Q: The target is the bacterial N-acetyltransferase GCN5.

Its sequence is: MYSIEIKAITEIDQQQIDEIMALSAQIPEFDSGYQKQEFERRLTGNACLLLLAFVEGELAGFKLGYALDEQCFYSWLGGVLPDYRSLGLARSMLEAQERWATQAGYKQIQVKTRNQFRSMLNMLISHQYQVVDFRAEPGHIADNRLYLEKSMY

The starting minibinder is: SKNLTPEERQRNVDTLMRRMEDAALKHARTIAPLKKEGGTEAEYQRAHADTLAELIQIVNDYLEAQ

A: All structures and shifts in binding discussed here are computed predictions, not measurements.

Q: What happens with Leu52Asp and Val59Met, both in the binder's second helix?

A: The mutant scores far below the starting design. Leu52 lies against the target's Val132, Asp133 and Phe134, and Val59 against its Ile125. The mutant cannot be placed reliably, so its contacts are unknown. A carboxylate beside the target's Asp133 may be repelled, but either change could be responsible.

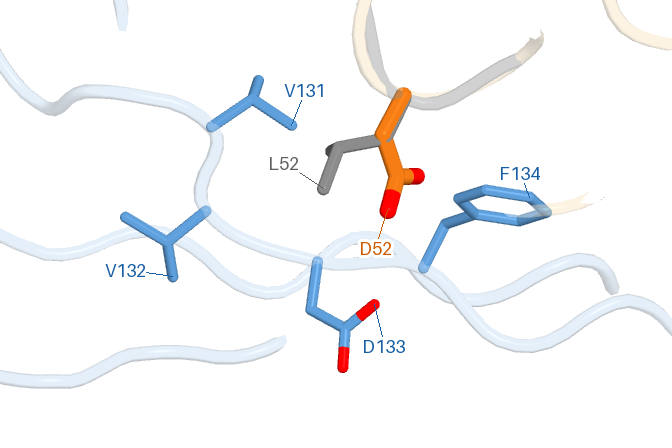
Leu52Asp is overlaid on the earlier pose, with the old side chain gray, the new one orange and target residues Val131 to Phe134 blue. Each close-up shows one of several predicted models, with close polar atoms joined by dashes; the text goes by what most predictions agree on, which may be fewer bonds.

Q: What about Met17Gln in the first helix with Thr51Tyr in the second?

A: This pair scores far below the start. Met17 rests on the target's Arg118, Leu121 and Asn122, and Thr51 on its Phe134. With no dependable model of the new complex, added polarity and added bulk are both possible causes.

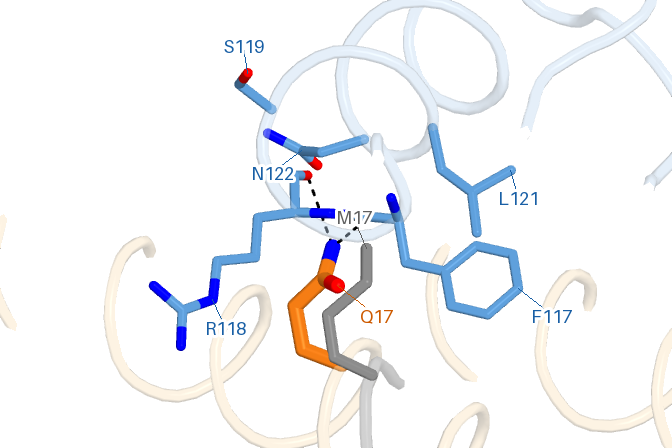
Met17Gln is shown with target residues Arg118, Leu121 and Asn122.

Q: How do Leu25Arg and His48Lys fare?

A: They score below the start. Arg25 keeps leucine's contact with the target's Ile141, though it brings charge to a hydrophobic spot. Lys48 trades hydrogen bonds to the target's Asp133 and Phe134 backbone for a salt bridge to Asp133. The binder's Met20 and Leu63 lose contacts while its Lys35 gains one, so the cost is hard to assign.

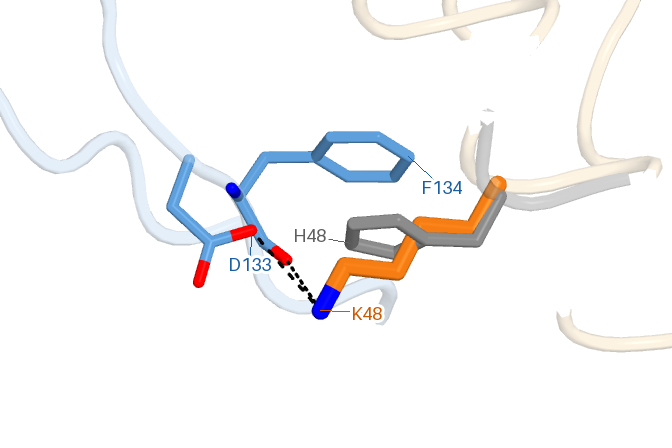
His48Lys is shown with target residues Asp133 and Phe134.

Q: And Met17Gln alone?

A: It scores about level with the start, which remains the working design. Glutamine lets go of the target's Leu121 but still meets Arg118 and Asn122, polar neighbours that plausibly suit an amide. That casts suspicion on Thr51Tyr in the earlier pair.

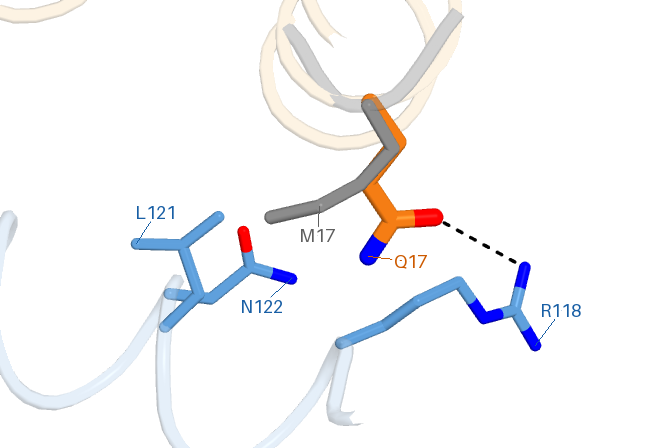
Met17Gln appears beside the target's Arg118, Leu121 and Asn122.

Q: What does Ala24Phe do in the first helix?

A: It scores far above the start and becomes the working design. Alanine reaches only the target's Ile141, whereas the ring also meets Asn115, Phe134, Asn144 and Leu146. The binder's Met20 also picks up the target's Leu121. Phenylalanine probably fills a hollow between the target's strands and loops, burying surface that a methyl group cannot cover.

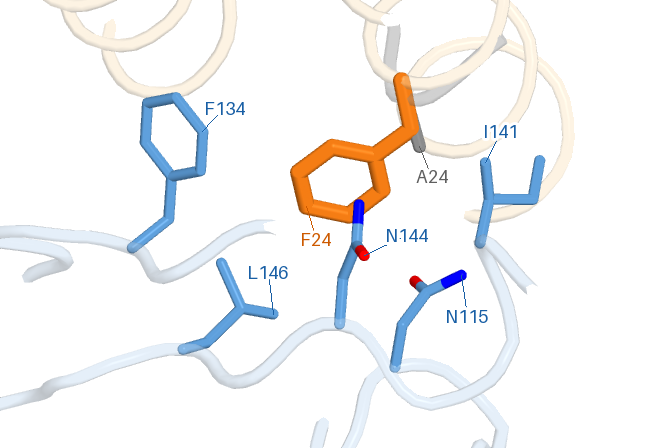
Ala24Phe is drawn with the target's Asn115, Phe134, Ile141, Asn144 and Leu146.

Q: Suppose Met20Leu and Glu21Asp are added?

A: The mutant scores above the working design, and both changes carry forward. Glu21 simply touches the target's Ile141; the shorter Asp21 also hydrogen-bonds to Asn115 and forms a salt bridge with Arg118, which loses its bridge to the binder's Asp14. Met20 sits against the target's Leu121 and Leu146, while Leu20 only grazes Asn115 and Leu121. The new polar bonds could explain the gain, but neither change appears alone.

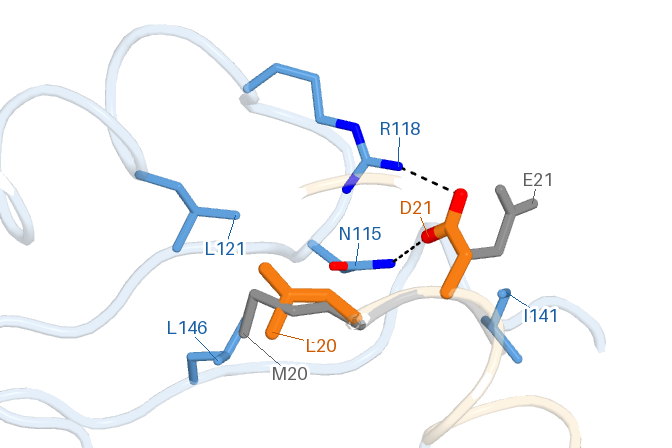
Glu21Asp and Met20Leu appear with the target's Asn115, Arg118, Leu121, Ile141 and Leu146.

Q: What comes of Met17Tyr with Tyr62Trp?

A: The score hardly moves, and neither is kept. Tyr17 leaves the target's Asn122 but hydrogen-bonds to the backbone of its Arg118. Trp62 touches the target's Asn122 and Ile125 without tyrosine's hydrogen bond, and the binder's Val13 and Leu63 lose contacts. Gains and losses may cancel.

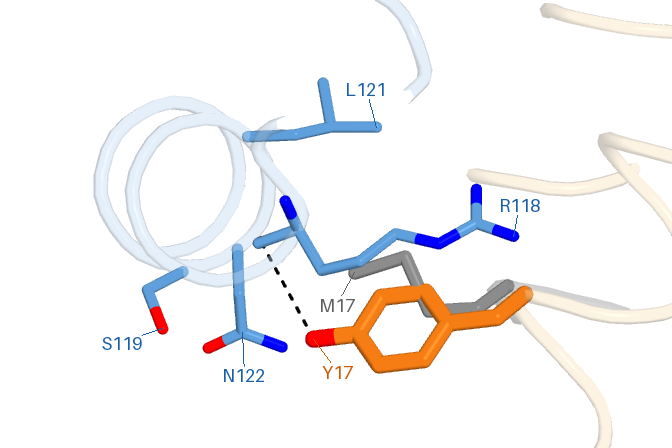
Met17Tyr is shown with the target's Arg118, Ser119, Leu121 and Asn122.

Q: How does Leu52Ile compare?

A: It scores on a par with the working design, so leucine stays. Isoleucine gives up the target's Val132 but holds Asp133 and Phe134, while the binder's Asn60 gains a hydrogen bond to the target's Gln130. Either hydrophobic shape seems adequate against this strand.

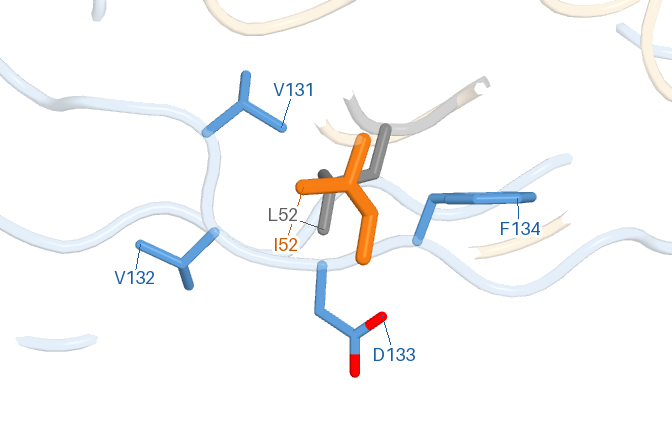
Leu52Ile is drawn beside target residues Val131 to Phe134.

Q: And Asp21Phe together with Phe24Asn?

A: That mutant scores far below the working design. Phe21 still touches the target's Ile141 but cannot make aspartate's bonds to Asn115 and Arg118. Asn24 hydrogen-bonds to the target's Asn115 and Asn144, yet abandons Phe134, Ile141 and Leu146. Each position apparently receives chemistry better suited to the other.

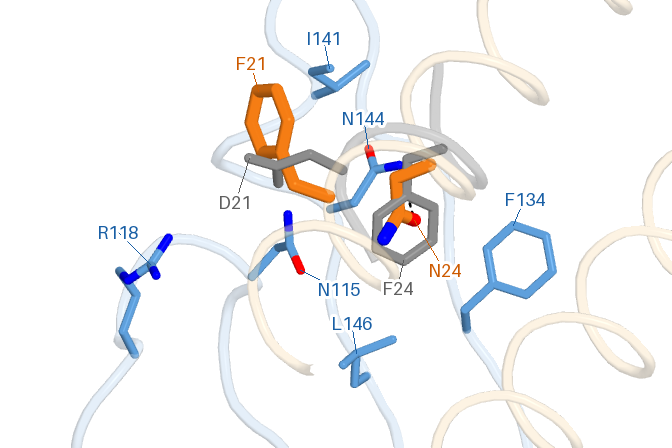
Phe24Asn and Asp21Phe appear with the target's Asn115, Arg118, Phe134, Ile141, Asn144 and Leu146.

Q: What about Phe24Trp with His48Lys?

A: Together they score far below the working design. Tryptophan keeps phenylalanine's neighbours and adds a hydrogen bond to the target's Asn115, while Lys48 bonds to its Asp133 and Phe134 backbone. The binder's Asp21 slips off the target's Ile141, but the contacts hardly explain so large a drop. The bigger ring may fit poorly.

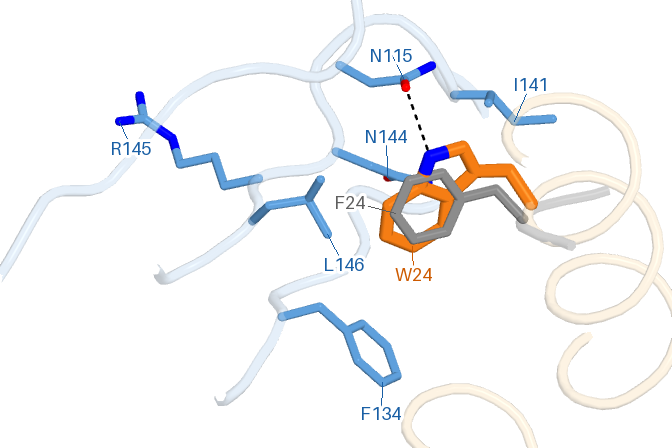
Phe24Trp is shown among the target's Asn115, Phe134, Ile141, Asn144 and Leu146.

Q: Where do Thr51Phe and Leu55Ile, a helical turn apart, land?

A: Far below the working design. Both positions still meet the target's Phe134, and Ile55 adds Val131 and Leu146. However, the binder's Val13 and Met17 lose the target's Asn122, and binder Leu16 loses target Ile125. Extra bulk over the strand may lever part of the first helix away.

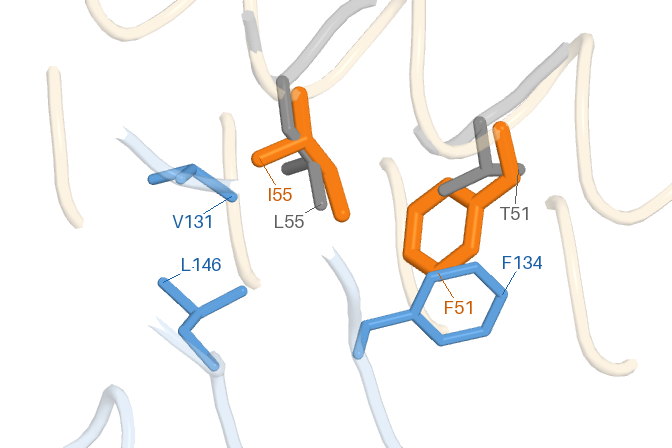
Leu55Ile and Thr51Phe are drawn with the target's Val131, Phe134 and Leu146.

Q: What is the effect of Phe24Thr?

A: It scores far below the working design. Threonine merely brushes the target's Asn115, Ala136 and Asn144, losing the ring's contacts with Phe134, Ile141 and Leu146. The binder's Asp21 also parts from the target's Asn115 and Ile141. This single change suggests that the ring both fills the hollow and helps seat its neighbour.

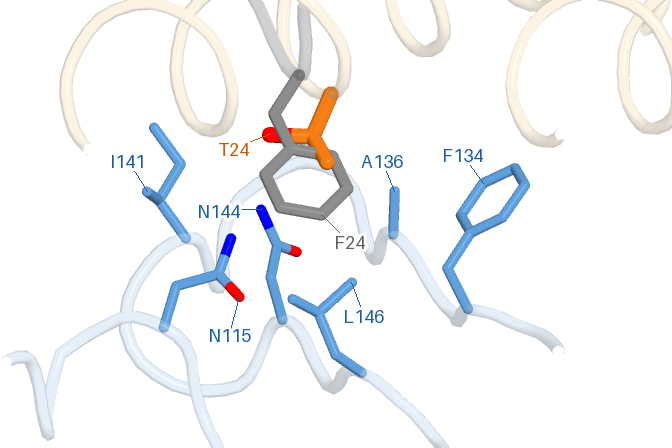
Phe24Thr appears with the target's Asn115, Phe134, Ala136, Ile141, Asn144 and Leu146.

Q: How about Leu25Glu and Tyr62Glu?

A: The pair scores below the working design. Glu25 stays against the target's Ile141 and Glu62 against its Ile125, but tyrosine's hydrogen bond to the target's Asn122 disappears. Both changes put charge beside a hydrophobic side chain, where shedding water is probably costly.

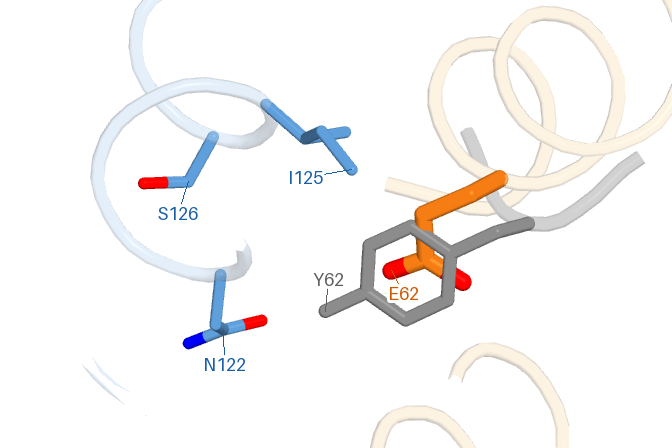
Tyr62Glu is shown with the target's Asn122, Ile125 and Ser126.

Q: What if Met17Phe accompanies His48Lys?

A: The mutant scores about even with the working design and is not adopted. Phe17 adds the target's Leu121 to methionine's contacts, although the binder's Val13 loses the target's Asn122. Lys48 again replaces a hydrogen bond to the target's Asp133 with a salt bridge. Position 17 seems to accept quite different side chains.

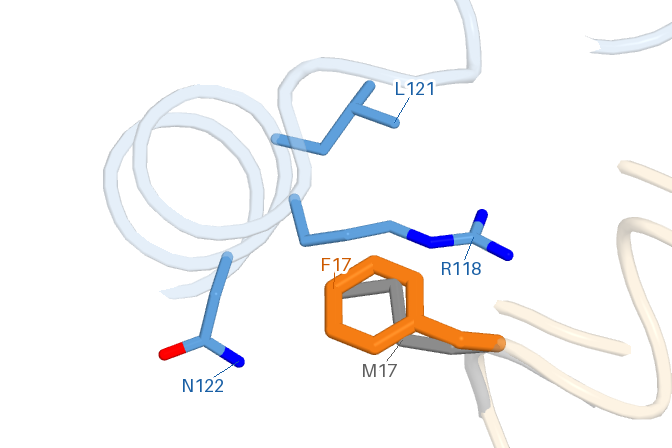
Met17Phe is drawn beside the target's Arg118, Leu121 and Asn122.

Q: And Thr51Tyr by itself?

A: It scores far below the working design. Threonine sits against the target's Phe134, while the tyrosine mutant has no trustworthy placement. Every mutant with an aromatic ring at binder position 51 falls steeply, suggesting too little room there.

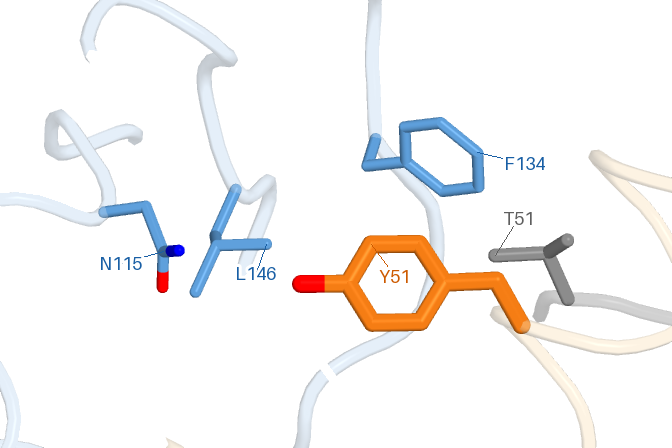
Thr51Tyr appears with the target's Asn115, Phe134 and Leu146.

Q: What happens when Arg29Glu is paired with His48Lys?

A: The score is essentially unchanged, so the working design stands. Neither residue at position 29 touches the target consistently. Lys48 keeps histidine's partners, bridging to the target's Asp133 and bonding to its Phe134 backbone. Lysine thus looks tolerated, which points to Leu25Arg and Phe24Trp as the likelier causes of those earlier drops.

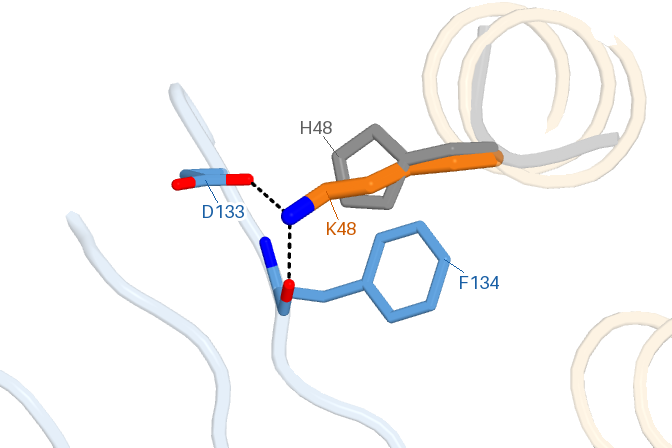
His48Lys is drawn with the target's Asp133 and Phe134.

Q: How does Ile56Thr do?

A: It roughly ties with the working design and is not kept. Both side chains only skim the target's Val131, so this second-helix position probably contributes little. A new backbone hydrogen bond from the binder's Met17 to the target's Arg118 brings no evident benefit.

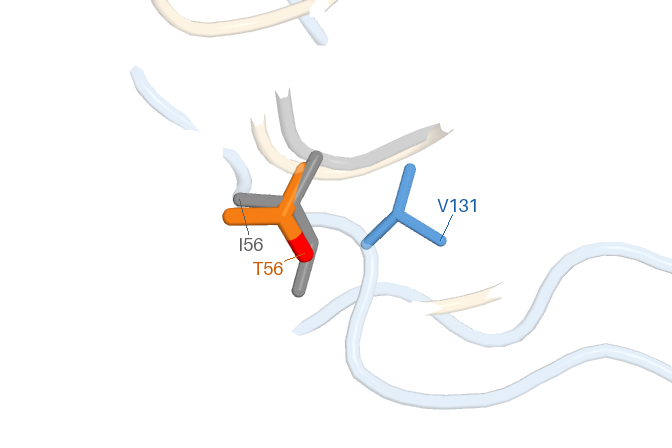
Ile56Thr is shown beside the target's Val131.

Q: What about Leu16Pro in the first helix?

A: This mutant scores below the working design. Leucine leans on the target's Ile125, while proline makes no lasting contact, and the binder's Tyr62 loses its hydrogen bond to the target's Asn122. Lacking a backbone amide hydrogen, proline may also distort the helix.

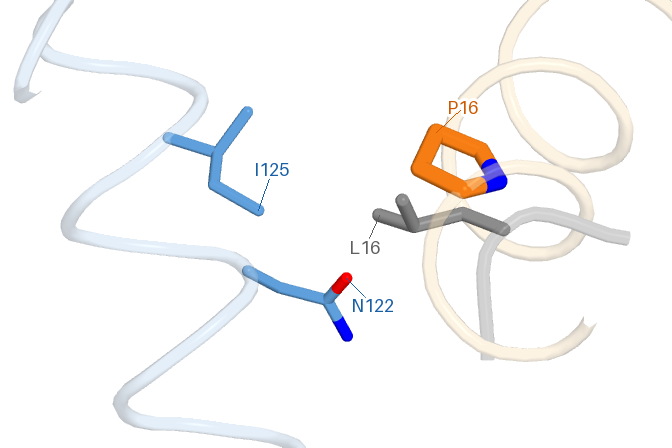
Leu16Pro appears with the target's Asn122 and Ile125.

Q: And Val59Phe with Leu63Ile?

A: They score below the working design. Both positions retain the target's Ile125, and Phe59 also reaches Leu121 and Val131. Yet the binder's Val13 and Met17 lose the target's Asn122, and binder Leu16 loses target Ile125. The ring may crowd out the first helix, though its effect cannot be separated from that of Leu63Ile.

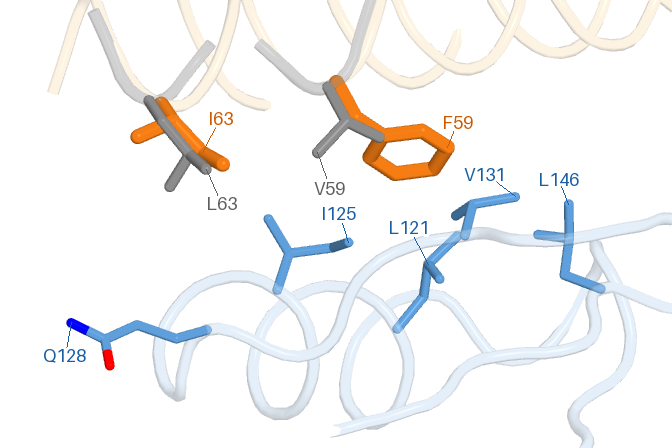
Val59Phe and Leu63Ile are drawn with the target's Leu121, Ile125, Gln128 and Val131.

Q: Which design is best overall?

A: The one carrying Met20Leu, Glu21Asp and Ala24Phe, which scores far above the start and has a confidently predicted interface.

Its sequence is: SKNLTPEERQRNVDTLMRRLDDAFLKHARTIAPLKKEGGTEAEYQRAHADTLAELIQIVNDYLEAQ

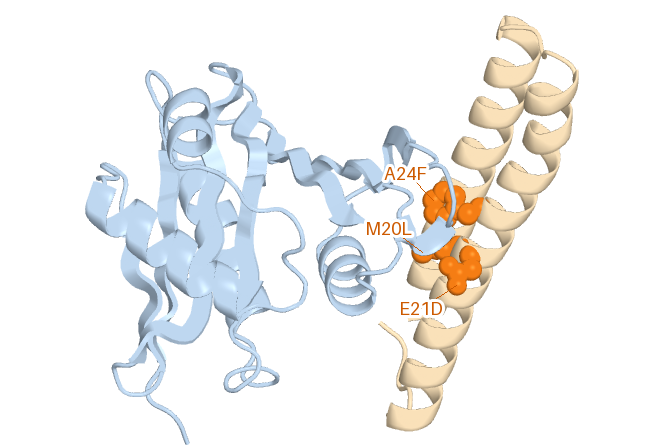
The whole complex shows the target in pale blue and the binder in pale orange, with side chains that differ from the start as orange spheres.

Q: What does this target want from a binder?

A: Most clearly, the predictions favor phenylalanine at binder position 24, nestled among the target's Phe134, Ile141 and Leu146. They also favor Asp21, bonded to the target's Asn115 and Arg118, in combination with binder Leu20.

Along the target strand bearing Asp133 and Phe134, the preferred binder offers a small Thr51, hydrophobic side chains at 52 and 55, and histidine or lysine at 48. Around the target's Ile125 it places Leu16, Val59, Leu63 and Tyr62, whose hydroxyl reaches the target's Asn122. Binder positions 17, 29 and 56 look more forgiving.

The predictions argue against small residues or tryptophan at 24, aromatic rings at 51 and proline at 16. Paired changes also cast doubt on charge at 25, 52 or 62 and extra bulk at 59. A larger side chain seems to help where there is space to fill, provided the rest of the binder stays seated.